# Design review: a minibinder against the metallopeptidase ImmA

The starting design is a 64-residue minibinder that lays two strands and two helices against ImmA, a metallopeptidase from Bacillota. All structures and outcomes here are computed predictions, and none has been checked by experiment.

Target sequence: MVSVEIKAAKIHQLISCGVKSMEFILREAERLIQKHKTRNPFEIAAFLNINVLYRPLGKLKGIYIYTRRSRYICINNDLDSPARRLVCAHEIGHDRFHRHLAIMNPQAQELISYDMSSKPEREANIFAAEVLLPDDEVIKLINDAEMNFFRAARELYVPPELMDFKFQILKNRGYRLEAPLNATGDFLKK

Starting design: MEEKVKIYIFSKKNKEKFKKFAKSLEDLISIEELKELLEDALKIKPGDKVVLNIGGKFLSFRIE

Predicted starting complex, target first:
């Protein structure tokens, strides 16, 4: 592990500049949905000229890749359709908000590695939740007298952790909701 | 395959950084799986720059 003090200070500044308010993330998700008339993350990736491919990735669910001026999302080919949708939406979030972190030293001959663990992952998950989970569909489900948080997640084919991020969005928009989880940004790693 | 993509990171500094990054991923993906992704799927060649973002961990390198 190379702790580069100049790079650490530069990374801290970039983290501060790269940390996005929830409103900024939601505005970008909404812009893409409205502009392209879709919530399908594979269609959104295509509109953004992001190449989606499928490979064996062991236990890893997805990878965002930039090379030769092209952008790629690689999805583990072991994943089922709902998981593939989630991973695709999540990696688009990295494309929208974290590309600068990936290319800040394109001319360097040095290998650069650092761990920004929870904040970029949280932002990508907020983006994915907004893309995949329309407000009206979630509100309809939670207004059902027999519905609970975990059942709503199952009905919409998402992990409970993503629904928790959607509840955070809805609370930010003024809805009175209780989210039973404290979902972390790294829940997709598992 | 006679012409294999060789990811050259053999300066001691680069090799150690790559090993540390790859080790942080060993529970999730093998070095061989990453190499196959780069070589077979992306057709990476010497001189190419690659940036990977895996779960908020970044690796930026050049193929040699």
């Amino acid at each position: 592990m190379v702790s580069v003090e100049i790079k650490a200070a530069k990374i801290h500044q970039l983290i501060s500049c790269g940390v996005k308010s929830m409103e900024f993330i939601l505005r970008e998700a909404e812009r893409l949905i409205q502009k392209h008339k879709t919530r399908n993350p594979f269609e959104i990736a295509a509109f953004l000229n992001i190449n989606v491919l499928y490979r064996p990735l062991g236990k890893l669910k997805g990878i965002y890749i930039y090379t030769r001026r092209s952008r790629y999302i690689c999805i583990n080919n072991d994943l089922d359709s709902p998981a593939r949708r989630l991973v695709c939406a999540h990696e688009i979030g990295h494309d929208r908000f974290h590309r600068h972190l990936a290319i800040m030293n394109p001319q360097a001959q040095e290998l650069i590695s650092y761990d920004m663990s929870s904040k970029p992952e949280r932002e990508a998950n907020i983006f994915a939740a907004e893309v995949l989970l329309p407000d009206d569909e979630v509100i309809k489900l939670i207004n059902d007298a027999e519905m609970n948080f975990f059942r709503a997640a199952r009905e919409l084919y998402v992990p409970p952790e993503l629904m928790d991020f959607k509840f955070q969005i809805l609370k930010n928009r003024g809805y009175r909701l209780e989210a039973p989880l404290n979902a972390t940004g790294d829940f997709l790693k598992k | 395959m006679e012409e294999k993509v060789k990811i050259y990171i053999f300066s001691k500094k680069n090799k150690e950084k790559f090993k540390k990054f790859a080790k942080s991923l060993e529970d999730l993906i093998s070095i061989e799986e990453l190499k196959e992704l780069l070589e077979d799927a992306l057709k990476i060649k010497p001189g190419d720059k690659v940036v990977l973002n895996i779960g908020g961990k970044f690796l930026s390198f050049r193929i040699e």

The binder's first strand pairs with target Y64 and Y66, and its second with target I112 and Y114. Its first helix rests on target L111, while the following loop covers target L57 and L60. Its second helix lies across target R55, I65, Y72 and C74. Residues not marked as the target's belong to the binder.

## V51→A/G55→K

V51, in the first strand, pairs with target Y66 and touches target A102; G55, in the following turn, grazes target S117 and E121. Predicted affinity falls. A51 keeps the same contacts and K55 reaches target L60. The turn may need glycine's flexibility, but this candidate cannot separate the edits.

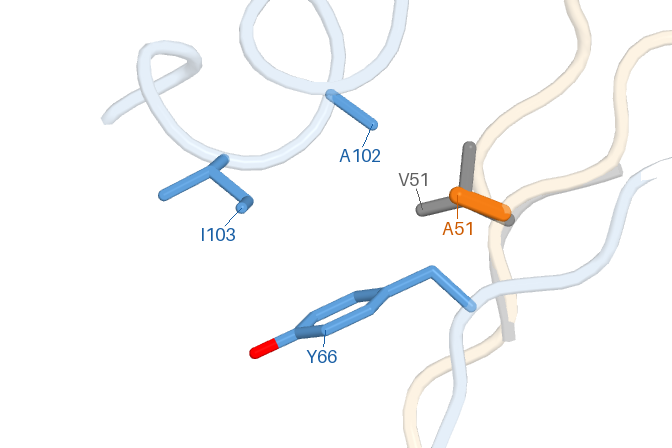
V51→A near target Y66, A102 and I103, with the old side chain gray, the new one orange and target residues blue. Throughout, dashed lines are the polar contacts of just the one model drawn; the text follows the consensus of the predictions, so the two can differ.

## Y8→K

Loop residue Y8 makes no lasting contact with the target. The edit is predicted to be neutral, and the starting design remains the running best. K8 also stays clear of the interface, which probably explains the tolerance.

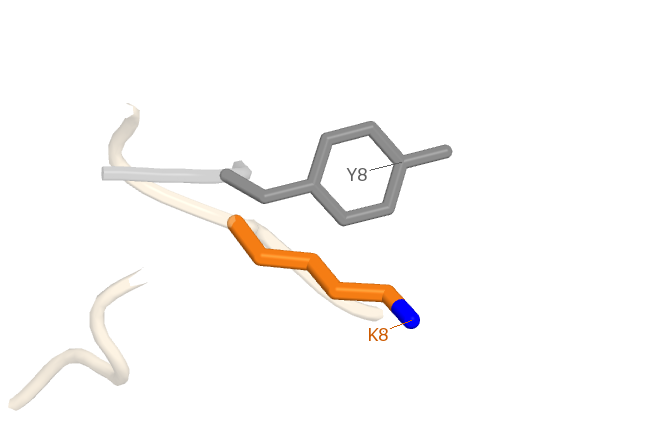
Y8→K, with no target residue near enough to draw.

## N14→D/L42→V

N14 hydrogen-bonds to the backbone of target L111. L42, ending the second helix, nestles against target I65 and Y72, its backbone bonded to target R68. The pair is predicted to be deleterious. D14 only brushes target E110, and V42 retains just target Y72. Losing either the amide donor or leucine's reach could be responsible.

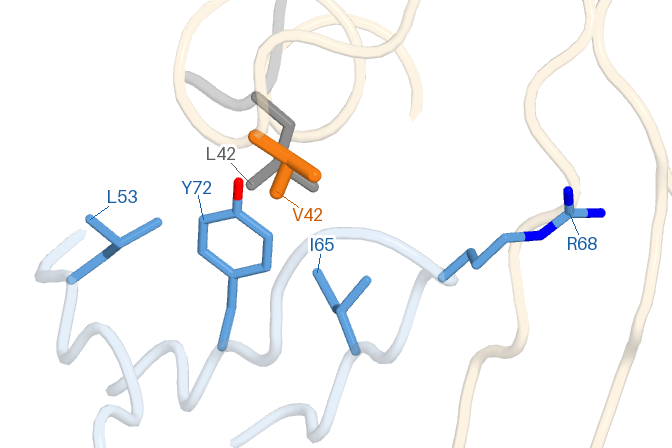
L42→V among target L53, I65, R68 and Y72.

## D40→T/L42→K

D40 lightly touches target R55, near L42's seat on target I65 and Y72. With these edits, predicted affinity falls. T40 meets target L53, while K42 makes only a backbone hydrogen bond to target Y72, and neighboring contacts with target R55 and R68 disappear. Lysine probably suits this nonpolar patch poorly.

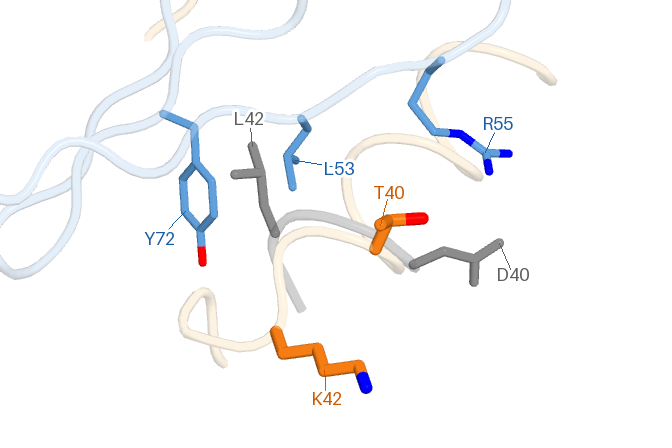
D40→T/L42→K by target L53, R55 and Y72, with the old binder overlaid on the new pose.

## K20→Y/E33→P

K20, in the first helix, has no stable partner; E33, in the second, skims target P56, L57 and G58. Predicted affinity falls sharply. Y20 stays unengaged and P33 touches target L57, but the binder shifts, detaching L28's backbone from target K59 and I29 from target L57 and L60. Proline may distort the helix and adjoining loop.

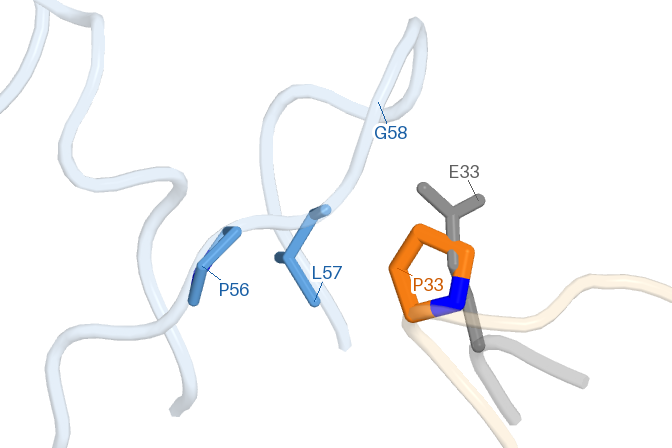
E33→P beside target P56, L57 and G58.

## L42→V/G55→E

L42 covers target I65 and Y72, and G55 lies near target S117 and E121. This candidate is predicted to be strongly deleterious. V42 again loses target I65, while E55 contacts target L60 and K189. Shorter reach at position 42 and an acid near target E121 are both plausible costs.

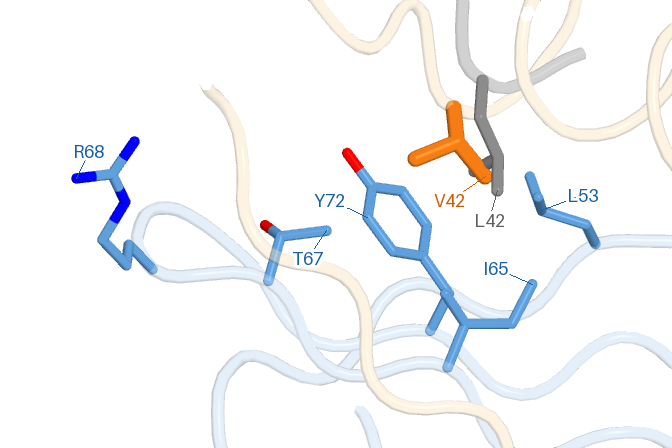
L42→V with target L53, I65, T67, R68 and Y72.

## E36→K/F61→Y

E36, in the second helix, grazes target R55; F61, in the second strand, leans on target L111. The combination is predicted to be deleterious. K36 remains marginal and Y61 leaves target L111, although V50 gains target T67. Lost nonpolar contact or repulsion from the arginine could explain it.

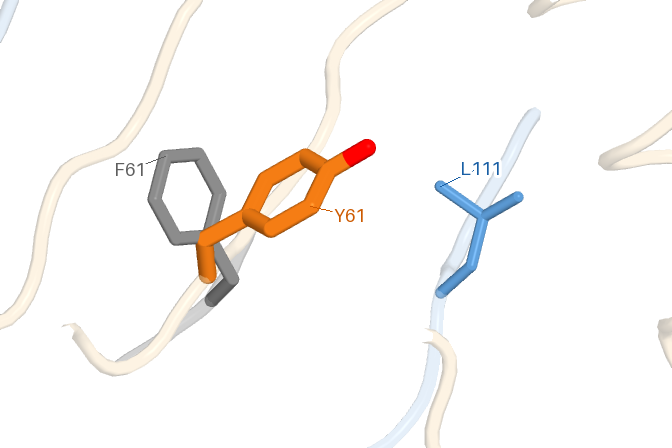
F61→Y next to target L111.

## V51→K

V51 pairs with target Y66, its side chain against target A102. Predicted affinity falls with lysine here. The pairing survives, but K51 lies along target Y66 and I103, the binder moves, and K49 loses its hydrogen bond to target P106. A long, charged side chain seems to fit poorly.

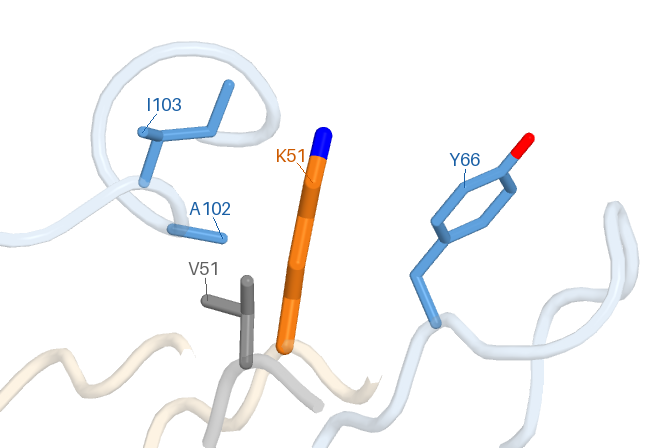
V51→K near target Y66, A102 and I103.

## I29→E/D40→A

Loop residue I29 sits on target L57 and L60, whereas D40 hardly reaches target R55. Predicted affinity falls steeply, and the binder can no longer be placed reliably. New contacts are therefore unknown, though putting a charge against leucines is the likelier problem.

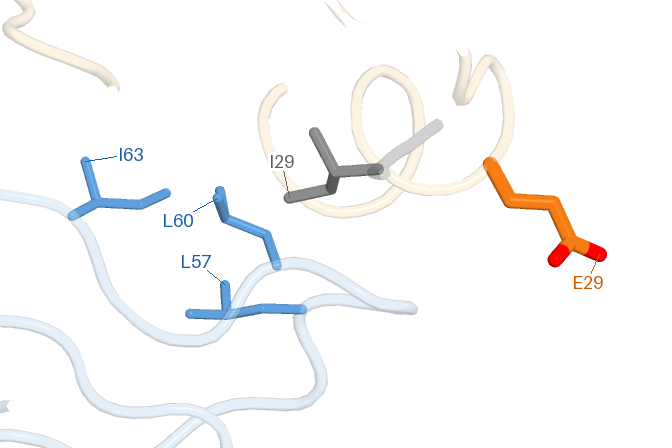
I29→E by target L57, L60 and I63, with the variant overlaid on the earlier pose.

## E36→Q/A41→V

Both residues face target R55 from the second helix, E36 loosely and A41 closely. The edits are predicted to be deleterious. Q36 has no steady partner, V41 still touches the arginine, and K49 loses its bond to target P106. Removing a favorable charge may matter, as may valine's weaker helix preference.

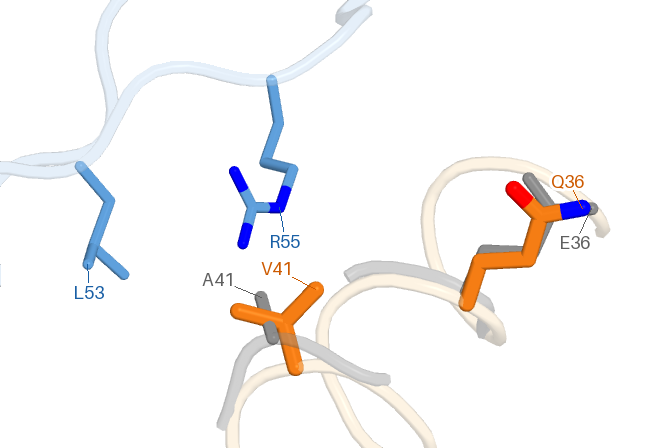
E36→Q/A41→V beside target L53 and R55.

## K20→Y/K49→L

K20 is unengaged, while K49 rests on target P106, hydrogen-bonds to its backbone, and bonds through its own backbone to target T67. A large fall in predicted affinity follows. Y20 finds no partner, L49 keeps everything except the bond to target P106, and the binder shifts. Lysine's polar tip may help position this loop, though its effect is not isolated.

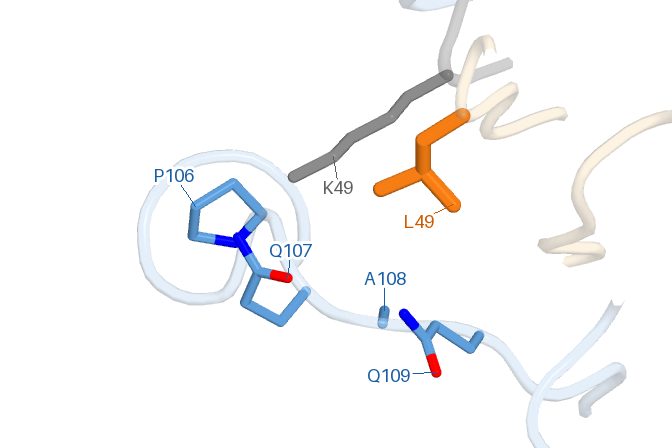
K49→L alongside target P106, Q107, A108 and Q109.

## F18→P/L37→H

F18, in the first helix, contacts target L111; L37, in the second, fits against target R55, I65 and C74. The pair is predicted to be highly deleterious, leaving no trustworthy binding arrangement. Proline could break the first helix, and histidine may be too polar for leucine's site.

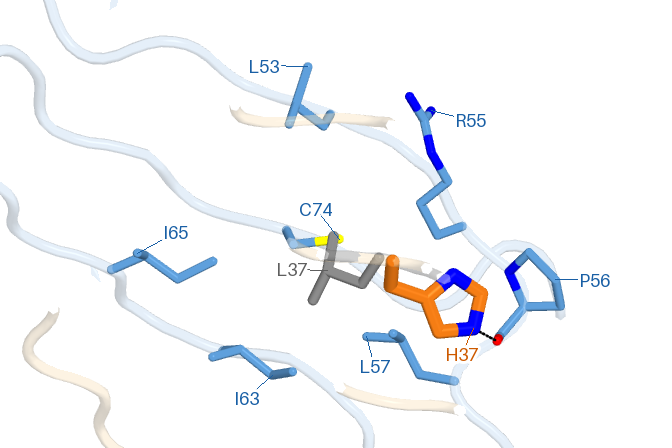
L37→H among target L53, R55, P56, L57, I63, I65 and C74.

## K17→F/D27→N

K17, in the first helix, forms a salt bridge with target E110 and both touches and hydrogen-bonds to target L111. Loop residue D27 brushes target K59. Predicted affinity rises, and this candidate becomes the running best.

F17 spreads over target Q109, E110 and L111, while N27 is unengaged. The binder repositions, adding hydrogen bonds from N14 to target Q109 and from K49 to target M104 (replacing target P106), plus a salt bridge from K57 to target D115. Broad aromatic contact may outweigh the lost polar bonds, but neither edit is tested alone.

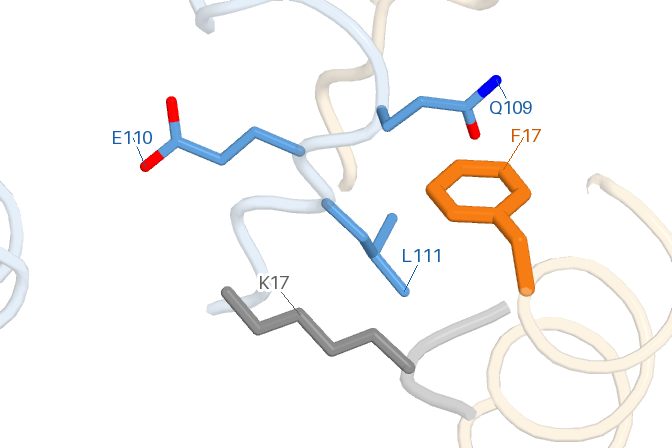
K17→F by target Q109, E110 and L111, with the old binder overlaid on the new pose.

## D48→L/S60→T

Loop residue D48 forms a salt bridge with target R68. S60, in the second strand, pairs with target I112 and touches target P106. Against the new running best, predicted affinity falls sharply, and the binder's placement becomes uncertain. Leucine cannot form the salt bridge, and threonine's extra methyl may crowd the target loop.

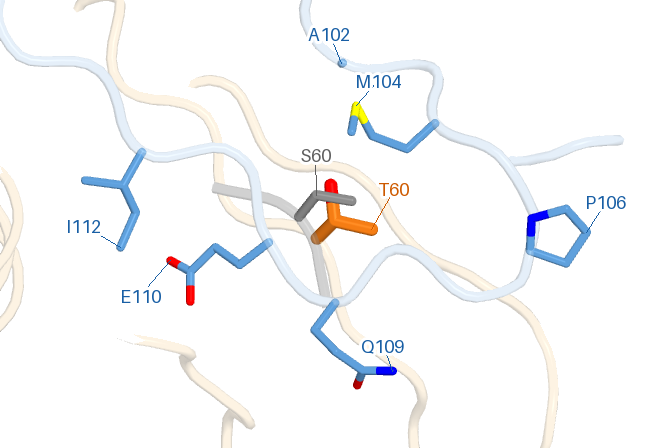
S60→T among target A102, M104, P106, Q109, E110 and I112.

## E36→D/I54→V

E36 now has no steady contact, and I54, in the first strand, lies against target L60 and I63. These edits are predicted to be beneficial, and both are carried forward. D36 forms a salt bridge with target R55 and touches target P56, while V54 keeps isoleucine's partners. The shorter acid appears better placed, although valine may contribute too.

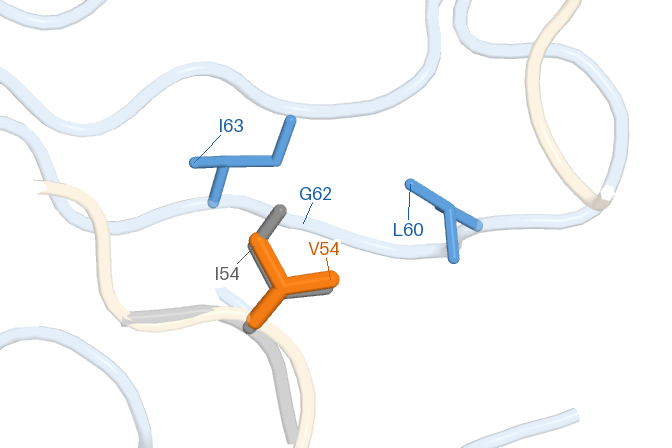
I54→V near target L60, G62 and I63.

## V51→A

V51, still paired with target Y66 and touching target A102, now changes to alanine alone. Predicted affinity rises, so the edit joins the running best. A51 keeps those contacts, K49 trades target A102, M104 and P106 for a hydrogen bond to target N105, and E64's backbone bonds to target Q109.

A smaller side chain may let the neighboring target loop settle. The first candidate's loss thus probably reflects G55→K, although the surrounding design has since changed.

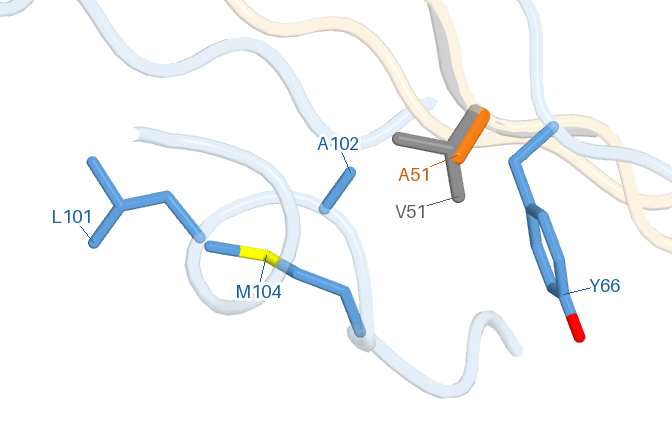
V51→A beside target Y66, L101, A102 and M104.

## L42→A/K45→P

L42 now spans target L53, I65 and Y72, and loop residue K45 grazes target R68. The predicted effect is strongly deleterious. A42 retains only target Y72, P45 is unengaged, and K43 and D48 lose contacts with target R68. Alanine probably underfills the patch, while proline may reshape the loop.

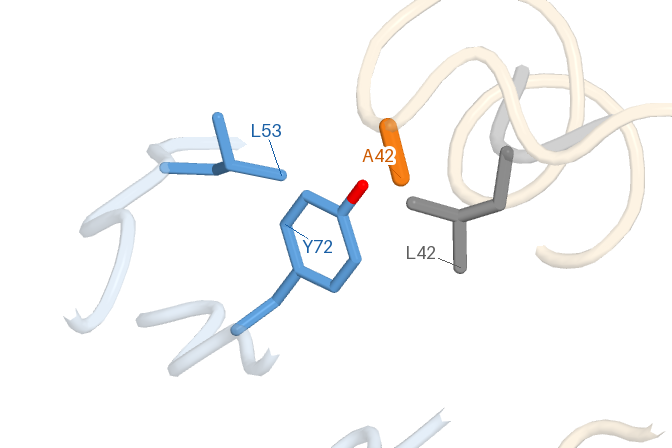
L42→A by target L53 and Y72, with the old binder overlaid on the new pose.

## F21→W/A41→I

F21, in the first helix, rests on target L111, and A41 on target R55. Predicted affinity falls substantially. W21 leaves the leucine and only skims target S113. I41 keeps the arginine, but D36 loses target P56 and L42 loses target L53. Added bulk at either site may push neighbors away.

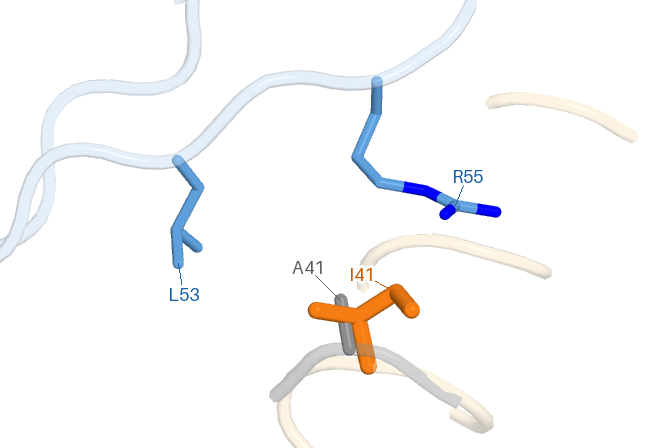
A41→I next to target L53 and R55.

## K17→F/D27→N/E36→D/V51→A/I54→V

The overall best design carries these edits. Its predicted affinity is far above the starting design's, and its interface is modelled with confidence.

Final design: MEEKVKIYIFSKKNKEFFKKFAKSLENLISIEELKDLLEDALKIKPGDKVALNVGGKFLSFRIE

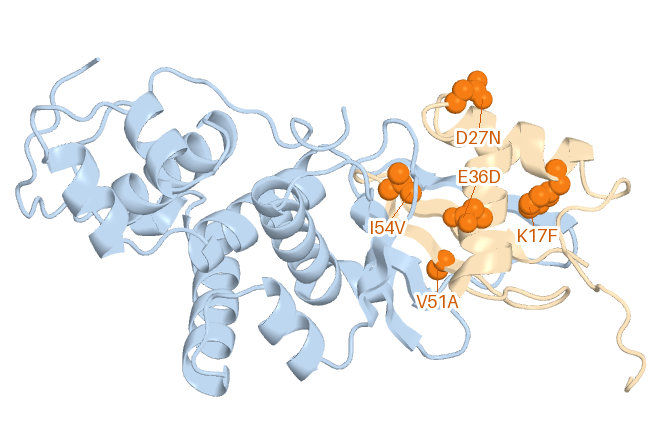
The whole final complex, with the target pale blue, the binder pale orange and side chains that differ from the start as orange spheres.

The predictions favor a binder whose strands pair with target Y64, Y66, I112 and Y114, flanked by nonpolar side chains: I29 on target L57 and L60, L37 and L42 around target I65, and phenylalanines at 17, 21 and 61 around target L111. They also favor aspartates at 36 and 48 facing target R55 and R68, a hydrogen-bonding lysine at 49, and compact residues at 41, 51, 54, 55 and 60.

They disfavor shortening or charging L42, placing charges at 29, 51 or 55, enlarging F21 or A41, and introducing proline into the contacting helices or at 45. Among these preferences, only the one for a small residue at 51 rests on isolated edits; the others are inferred from paired edits and modelled contacts.